Designing a nanobody against a FadR/GntR family regulator

The target was a transcriptional regulator of the FadR/GntR family from Pseudomonadota, possibly just one domain of the protein, and the binder was a 113-residue nanobody.

Target sequence: NRGSLSDTVYEALHELITTGAFAENSRLPSENDLALEYKVSRPVLRQALSRLRNEGLVESRQGSGSFVSRRATGSISFG

Starting nanobody: DVQLQASGGGSVQAGGSLRLSCVASQNIITGYAMGWYRQVPGSQRERVALIFAGTTRYAGSVEGRFTISRDNAKNSIYLQMNNLKPEDSAVYYCRAESYNSYWGQGTQVTVSS

Predicted complex (target, then binder):
Amino acid sequence: NRGSLSDTVYEALHELITTGAFAENSRLPSENDLALEYKVSRPVLRQALSRLRNEGLVESRQGSGSFVSRRATGSISFG
Amino acid sequence: DVQLQASGGGSVQAGGSLRLSCVASQNIITGYAMGWYRQVPGSQRERVALIFAGTTRYAGSVEGRFTISRDNAKNSIYLQMNNLKPEDSAVYYCRAESYNSYWGQGTQVTVSS
Repeated sequence: NRGSLSDTVYEALHELITTGAFAENSRLPSENDLALEYKVSRPVLRQALSRLRNEGLVESRQGSGSFVSRRATGSISFG
Repeated sequence: DVQLQASGGGSVQAGGSLRLSCVASQNIITGYAMGWYRQVPGSQRERVALIFAGTTRYAGSVEGRFTISRDNAKNSIYLQMNNLKPEDSAVYYCRAESYNSYWGQGTQVTVSS
């Protein structure tokens, strides 16, 4: 089912990233800000982010936070 | 589901200001990305501003002139448009960028030189 809070957050972020709401290589809000925005705990938010990272949509950059992967939209790059 | 009503458009002289408002039908402005888009007839809609989780982003053509903001208590977002130019003339739409969003009615902005 889609009753998991982590699944709901994952789906929302997945749509924002894949529709280009945040450009590739751009910085996402902090984990704390995202957890507050979605009204979920940090562990729930981290579970959603982990899924996005495993799928190659988000990447961590040490000391700088999380970024939309350069290949997040898949359909851009070489136009 | 979310319904969005944009308002505040009108006619102004170049250099003037307008403030657009967008009211959502439900208390979900927080938790979703909200955007302002504009469209000139015959063209694709372009995003001019986005607000999500304390972060704002702007199209380069409006950066420094437009400011998006959110008032969670009024379930509303706003677009303050300063130093308007004739090329800013368009129908402006607000949009919830979540997975249940759709386009609402727009509000016409006309900037005369």

Residues are numbered sequentially along each chain, with no antibody numbering scheme. The site on the target comprised the helical stretch from E11 to T19, the loop residues G20, A21, F22 and P29, and the helical residues D33, L34, L36, E37 and Y38. Nothing was measured in the lab: every structure and every effect described here was computed.

Trial 1 made two changes to the starting nanobody, G54F in CDR2 and Y99S in CDR3. The start had no reliable pose on the target, so neither old residue had contacts to assign. The pair gave a better predicted binder and became the running best. F54 lay against the target's D33 and L36, while S99 hydrogen-bonded to the target's E15, including through the backbone. A ring offers packing surface that glycine lacks, and a hydroxyl suits a carboxylate, so either change could have helped.

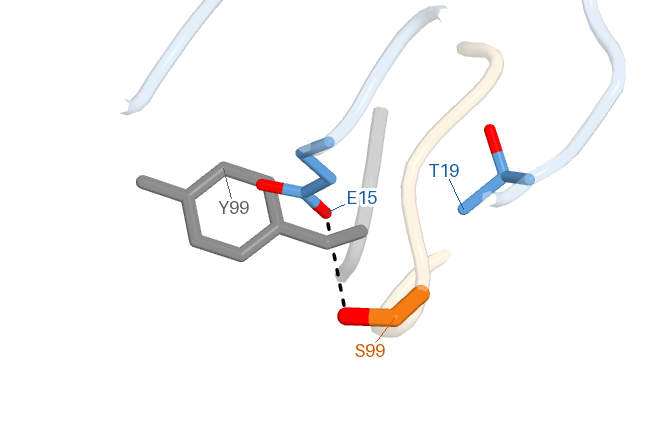
Y99S near target E15 and T19, with the old binder laid onto the new pose, the old side chain gray, the new one orange and target residues blue. Dashes in these pictures mark polar contacts in a single prediction; some don't hold up in repeat predictions, and the text doesn't count them.

Trial 2 combined F52L and R57F in CDR2 with N100R in CDR3. F52 had sat in a largely hydrophobic patch formed by the target's L13, L16, F22, P29, L34 and Y38. R57 had leaned on target F22 and hydrogen-bonded to the backbone of target R27, and N100 had grazed target E15. What these changes did was sharply reduce predicted binding, leaving no dependable pose. Leucine may have underfilled the patch, though the other changes could share the blame.

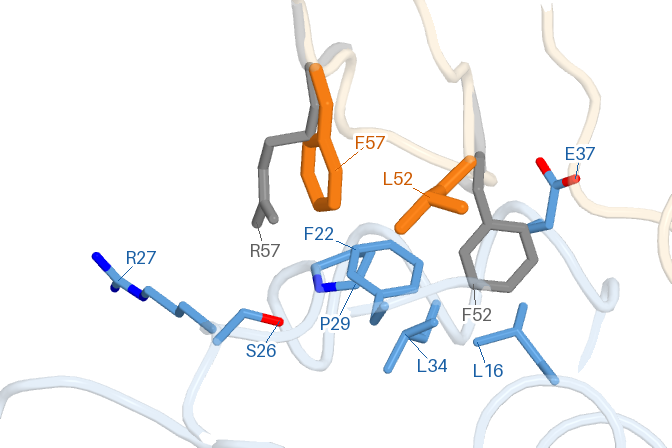
F52L and R57F laid onto the earlier pose, near target L16, F22, R27, P29 and L34.

Trial 3 tried Y32D in CDR1 with F52Y and F54L. Y32 had brushed the target's E37, F52 had filled the hydrophobic patch, and F54 had covered target D33 and L36. The modelled complex was strongly destabilized and could not be placed reliably. An aspartate beside E37 might be repelled, but both CDR2 rings had been altered too.

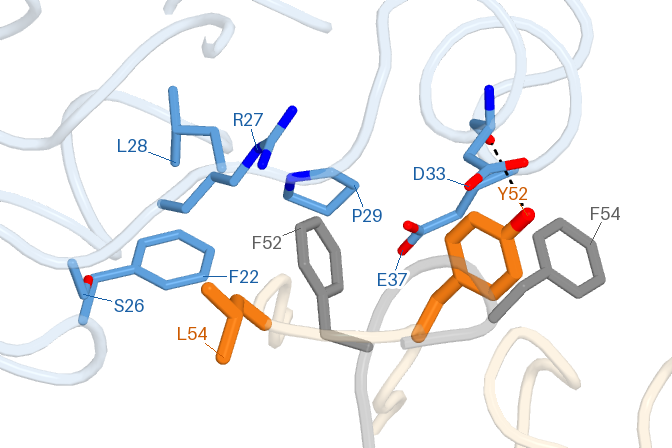
F52Y and F54L with target F22, P29, D33 and E37.

Trial 4 introduced T30D in CDR1, F52E and S99E. T30 had rested on the target's E37, F52 in the patch, and S99 had bonded to target E15. Relative to the running best, this was a far poorer predicted binder, with no credible pose. Each change was chemically awkward, putting a carboxylate either next to a target glutamate or among nonpolar side chains.

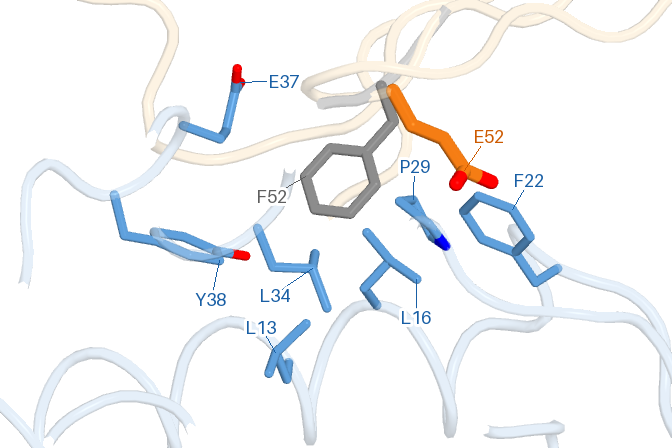
F52E laid onto the earlier pose, among target L13, L16, F22, P29, L34 and Y38.

Trial 5 tested F52Y alone, adding a hydroxyl to the ring that sat between the target's F22, L34, Y38 and their neighbors. Following this change, predicted binding was greatly reduced and the pose became uncertain. Perhaps the hydroxyl could not be accommodated in this version of the interface. The change would have been enough to account for trial 3.

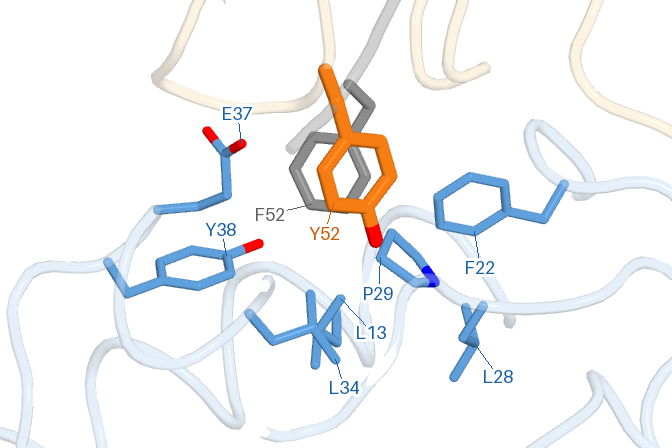
F52Y with target L13, F22, P29, L34 and Y38.

Trial 6 combined I29V in CDR1 with R57Q and S99R. I29 had only skimmed the target's E37, R57 had engaged target F22 and R27, and S99 had bonded to target E15. The result was a better predicted binder, and all three changes entered the running best. R99 kept the backbone hydrogen bond to E15 and packed against target T19. V29 remained peripheral, Q57 lightly touched target F22, S26 and R27, and the binder's A53 lost its packing on target L34. A long, positive side chain near E15 plausibly outweighed the losses, although it was not tested alone.

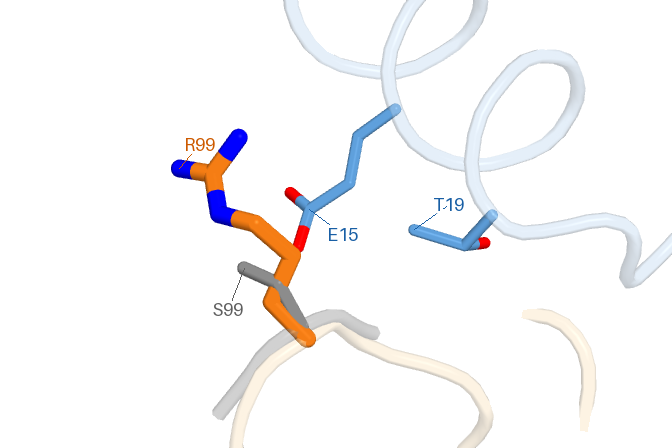
S99R beside target E15 and T19.

Trial 7 made the single change S98T in CDR3, where the serine had just reached the target's E15. This left predicted binding essentially as it was, and it was not kept. Threonine touched E15 just as lightly, and new packing of the binder's framework R47 on target A21 brought no evident benefit.

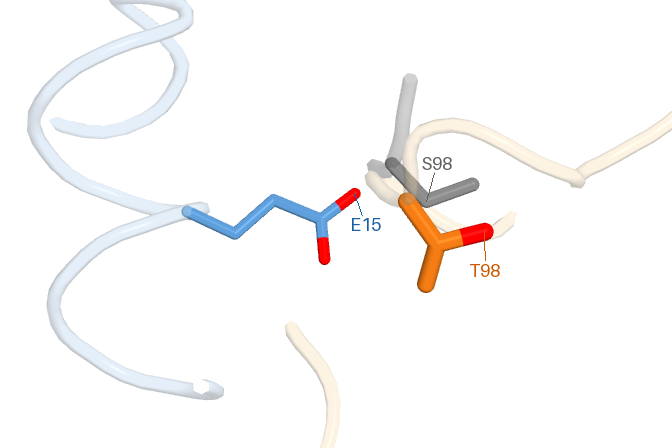
S98T beside target E15.

Trial 8 tried N100T, at a position that now had no persistent contact with the target. The predicted stability of the complex was about the same, so the running best stood. Threonine found no partner either, as one might expect of a swap between small polar residues away from the interface.

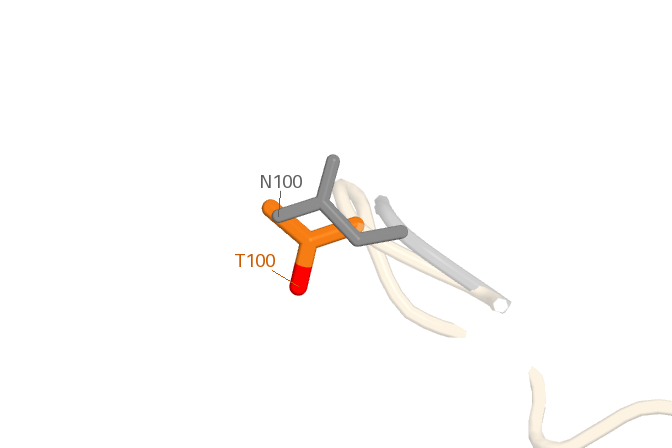
N100T, with no target residue close enough to draw.

Trial 9 brought together Y32H, F52Y and S98T. Y32 and S98 had been marginal contacts of the target's E37 and E15, respectively, and F52 still occupied the patch. Against the running best, this made a better predicted binder, and all three were carried forward. Y52 preserved the packing and added a hydrogen bond to target Y38. H32 still only grazed E37, and T98 brushed E15 and target T19. The hydroxyl that had been so costly in trial 5 now had a partner, which suggests that its value depended on the accompanying changes or on those inherited from trial 6.

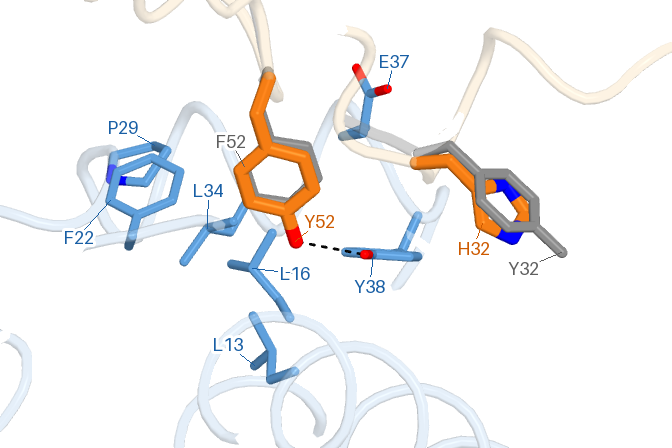
F52Y and Y32H with target L16, F22, L34, E37 and Y38.

Trial 10 returned to N100T on this new background, where the asparagine again had no lasting target contact. Predicted binding was enhanced, and the variant became the running best. T100 itself stayed clear of the target, but the binder's H32 gained a hydrogen bond to target E15 and T98 packed against the same glutamate, while Q57 loosened from target F22. The effect was presumably indirect, perhaps a shift in CDR3 that paid off only with H32 and T98 present.

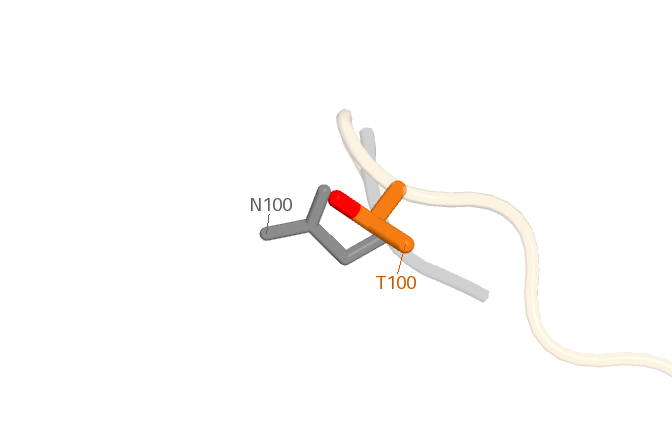
N100T, with no target residue within drawing range.

Trial 11 tested Y52H. The tyrosine had packed among the target's L16, F22, P29, L34 and Y38 and hydrogen-bonded to Y38. The change gave a far worse predicted binder with no trustworthy pose. Histidine is aromatic too, but it is smaller and more polar, and probably could not cover this greasy surface.

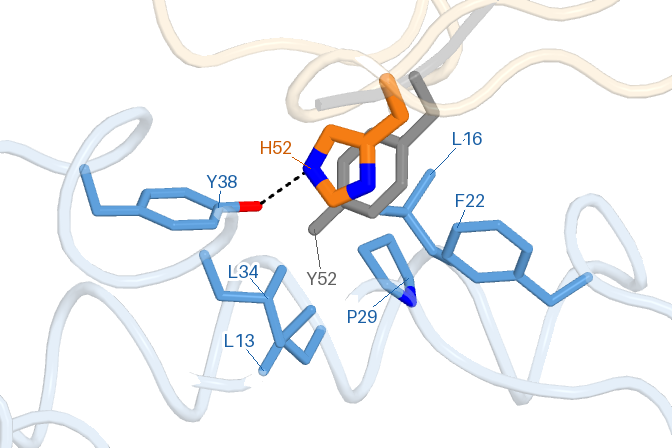
Y52H among target L13, L16, F22, P29, L34 and Y38.

Trial 12 combined G31V in CDR1 with L50V and Q57L in CDR2. The backbone of G31 had hydrogen-bonded to the target's E37 and Y38, L50 had packed on target F22, and Q57 had skimmed target A21 and F22. Together they cut predicted binding drastically, and no pose could be assigned. A branched side chain at 31 could have disrupted the close backbone approach, and valine at 50 may have fallen short of F22.

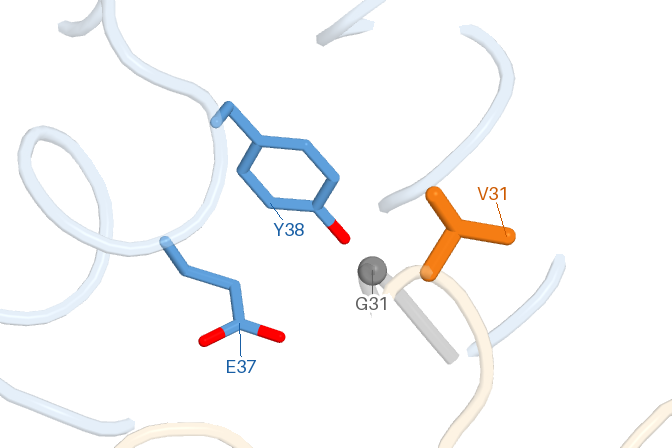
G31V laid onto the earlier pose, beside target E37 and Y38.

Trial 13 paired L50V with T98L, altering residues that had packed on the target's F22 and E15, respectively. The modelled complex was severely destabilized and lacked a convincing pose. L50V was shared with the previous trial, which made it a suspect, but a bulkier, nonpolar leucine against E15 was an equally reasonable cause.

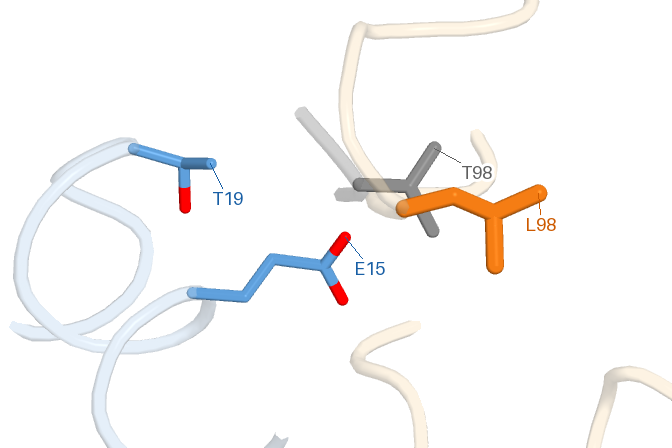
T98L laid onto the earlier pose, beside target E15 and T19.

Trial 14 made only A33V, in CDR1, where the alanine had lightly touched the target's L16 and A21. Compared with the running best, it was predicted to bind much more poorly, with no well-defined pose. Light contact evidently need not mean spare room: the extra methyl groups probably crowded the target or the binder's own neighboring loops.

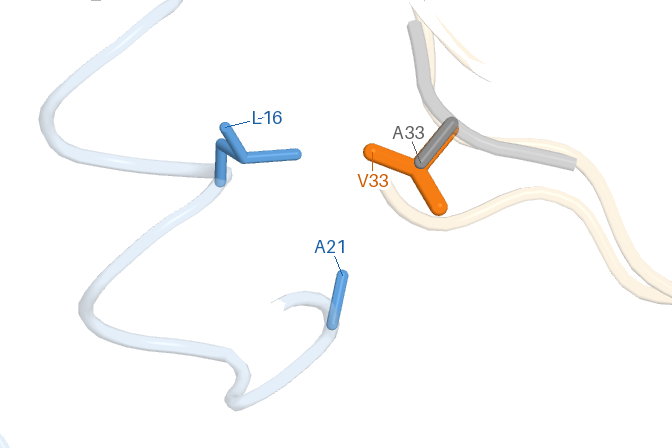
A33V laid onto the earlier pose, beside target L16 and A21.

Trial 15 combined L50Q with E97Q in CDR3. L50 had rested on the target's F22 and E97 on its A21. Predicted binding was reduced, although a pose survived. Q50 hydrogen-bonded to the backbone of A21, Q97 to that of target T19, and both packed on A21. However, position 50 no longer packed on F22, and the binder's H32 and T98 lost their hold on target E15. The new hydrogen bonds apparently did not repay those losses.

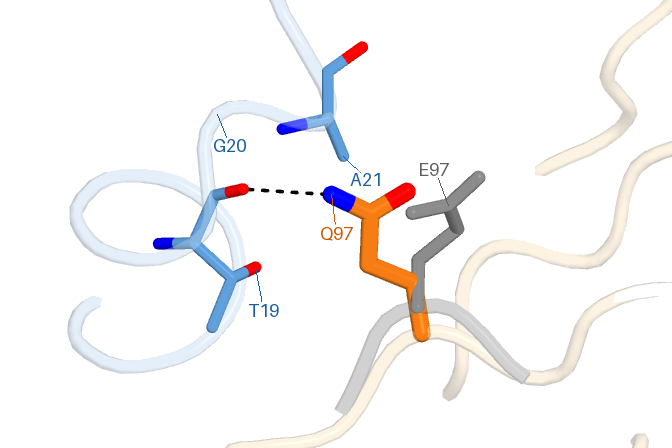
E97Q beside target T19, G20 and A21.

Trial 16 tried T30E, F54Y and T98S. T30 had grazed the target's E37, F54 had spanned its D33, L36 and E37, and T98 had packed on its E15. This was a worse predicted binder. E30 formed a salt bridge with target K39, and the binder's A33 and Q57 gained packing on target L16 and F22. But Y54 packed only on D33, S98 scarcely reached E15, and the bond from binder H32 to E15 disappeared. Gains elsewhere seemingly could not replace those contacts.

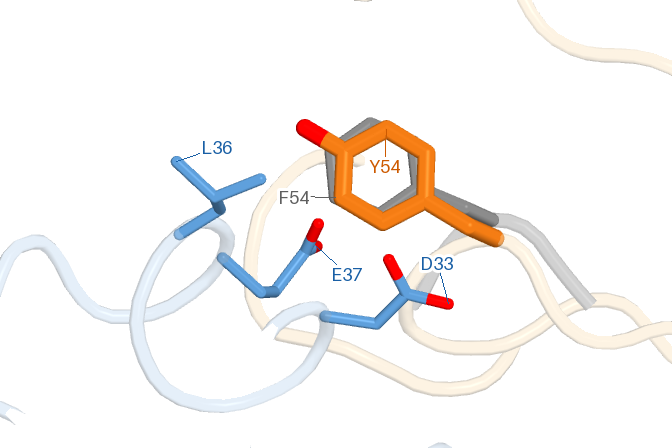
F54Y with target D33, L36 and E37.

Trial 17 combined Y52F, F54G and R99K. Y52 had filled the patch and bonded to the target's Y38, F54 had covered its D33, L36 and E37, and R99 had engaged its E15 and hydrogen-bonded to its H14. These changes lowered predicted binding by a large margin. F52 retained the packing without the hydrogen bond, G54 made only slight contact with D33, and K99 kept E15 but lost H14. The binder's H32 and T98 also let go of E15. Since F52 had served in earlier running bests, losing the ring at 54 was a likelier cause, though it was not isolated.

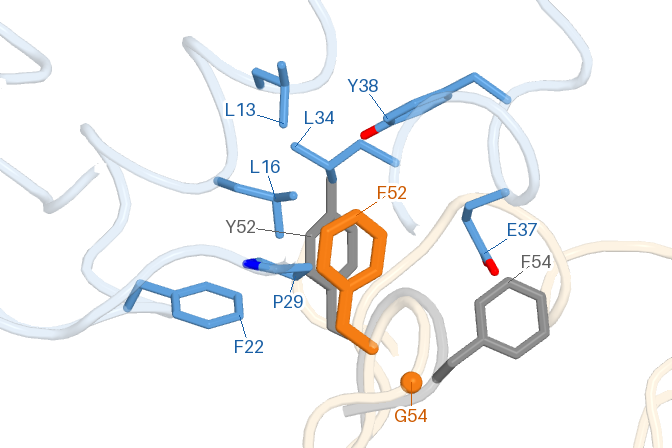
Y52F and F54G with target L16, F22, P29, L34, E37 and Y38.

The best design overall was that of trial 10, carrying I29V, Y32H, F52Y, G54F, R57Q, S98T, Y99R and N100T. It was predicted to bind far better than the start, with moderate confidence in the modelled interface.

Final nanobody: DVQLQASGGGSVQAGGSLRLSCVASQNIVTGHAMGWYRQVPGSQRERVALIYAFTTQYAGSVEGRFTISRDNAKNSIYLQMNNLKPEDSAVYYCRAETRTSYWGQGTQVTVSS

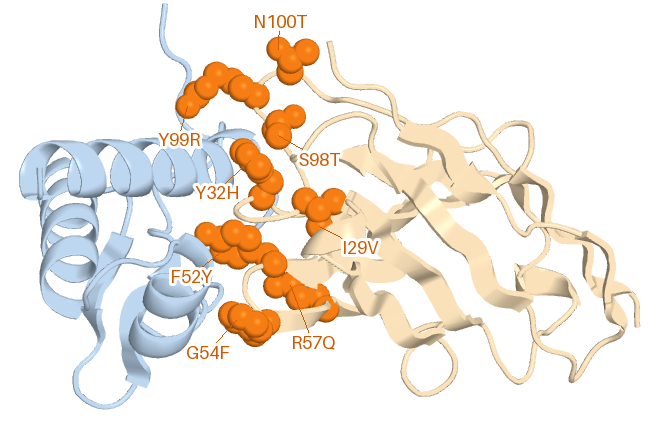
The final complex, with the target pale blue, the binder pale orange and side chains that differ from the start as orange spheres.

For this target, the predictions favor a large aromatic residue at binder position 52, filling the patch around the target's L16, F22, P29, L34 and Y38. Tyrosine suited the final background, whereas phenylalanine was preferred in an earlier one. Around it, they favor leucine at 50 against target F22, alanine at 53 against target P29 and E37, and phenylalanine at 54 across target D33, L36 and E37. The target's E15 was a second anchor, best met by histidine at 32, threonine at 98 and arginine at 99, with threonine at 100 helping indirectly. Glycine at 31 let the backbone bond to target E37 and Y38, while the framework's R70 formed a salt bridge with E37, and binder R47 and E97 held target A21.

The predictions argue against a smaller, more polar residue at 52 and against extra bulk at 33. Less certainly, because these changes came in groups, they discourage bulk at 31, shortening 50, removing the ring at 54, and placing acids against the target's E15 or E37. They also suggest retesting a change once its neighbors have changed, since both F52Y and N100T fared differently on different backgrounds.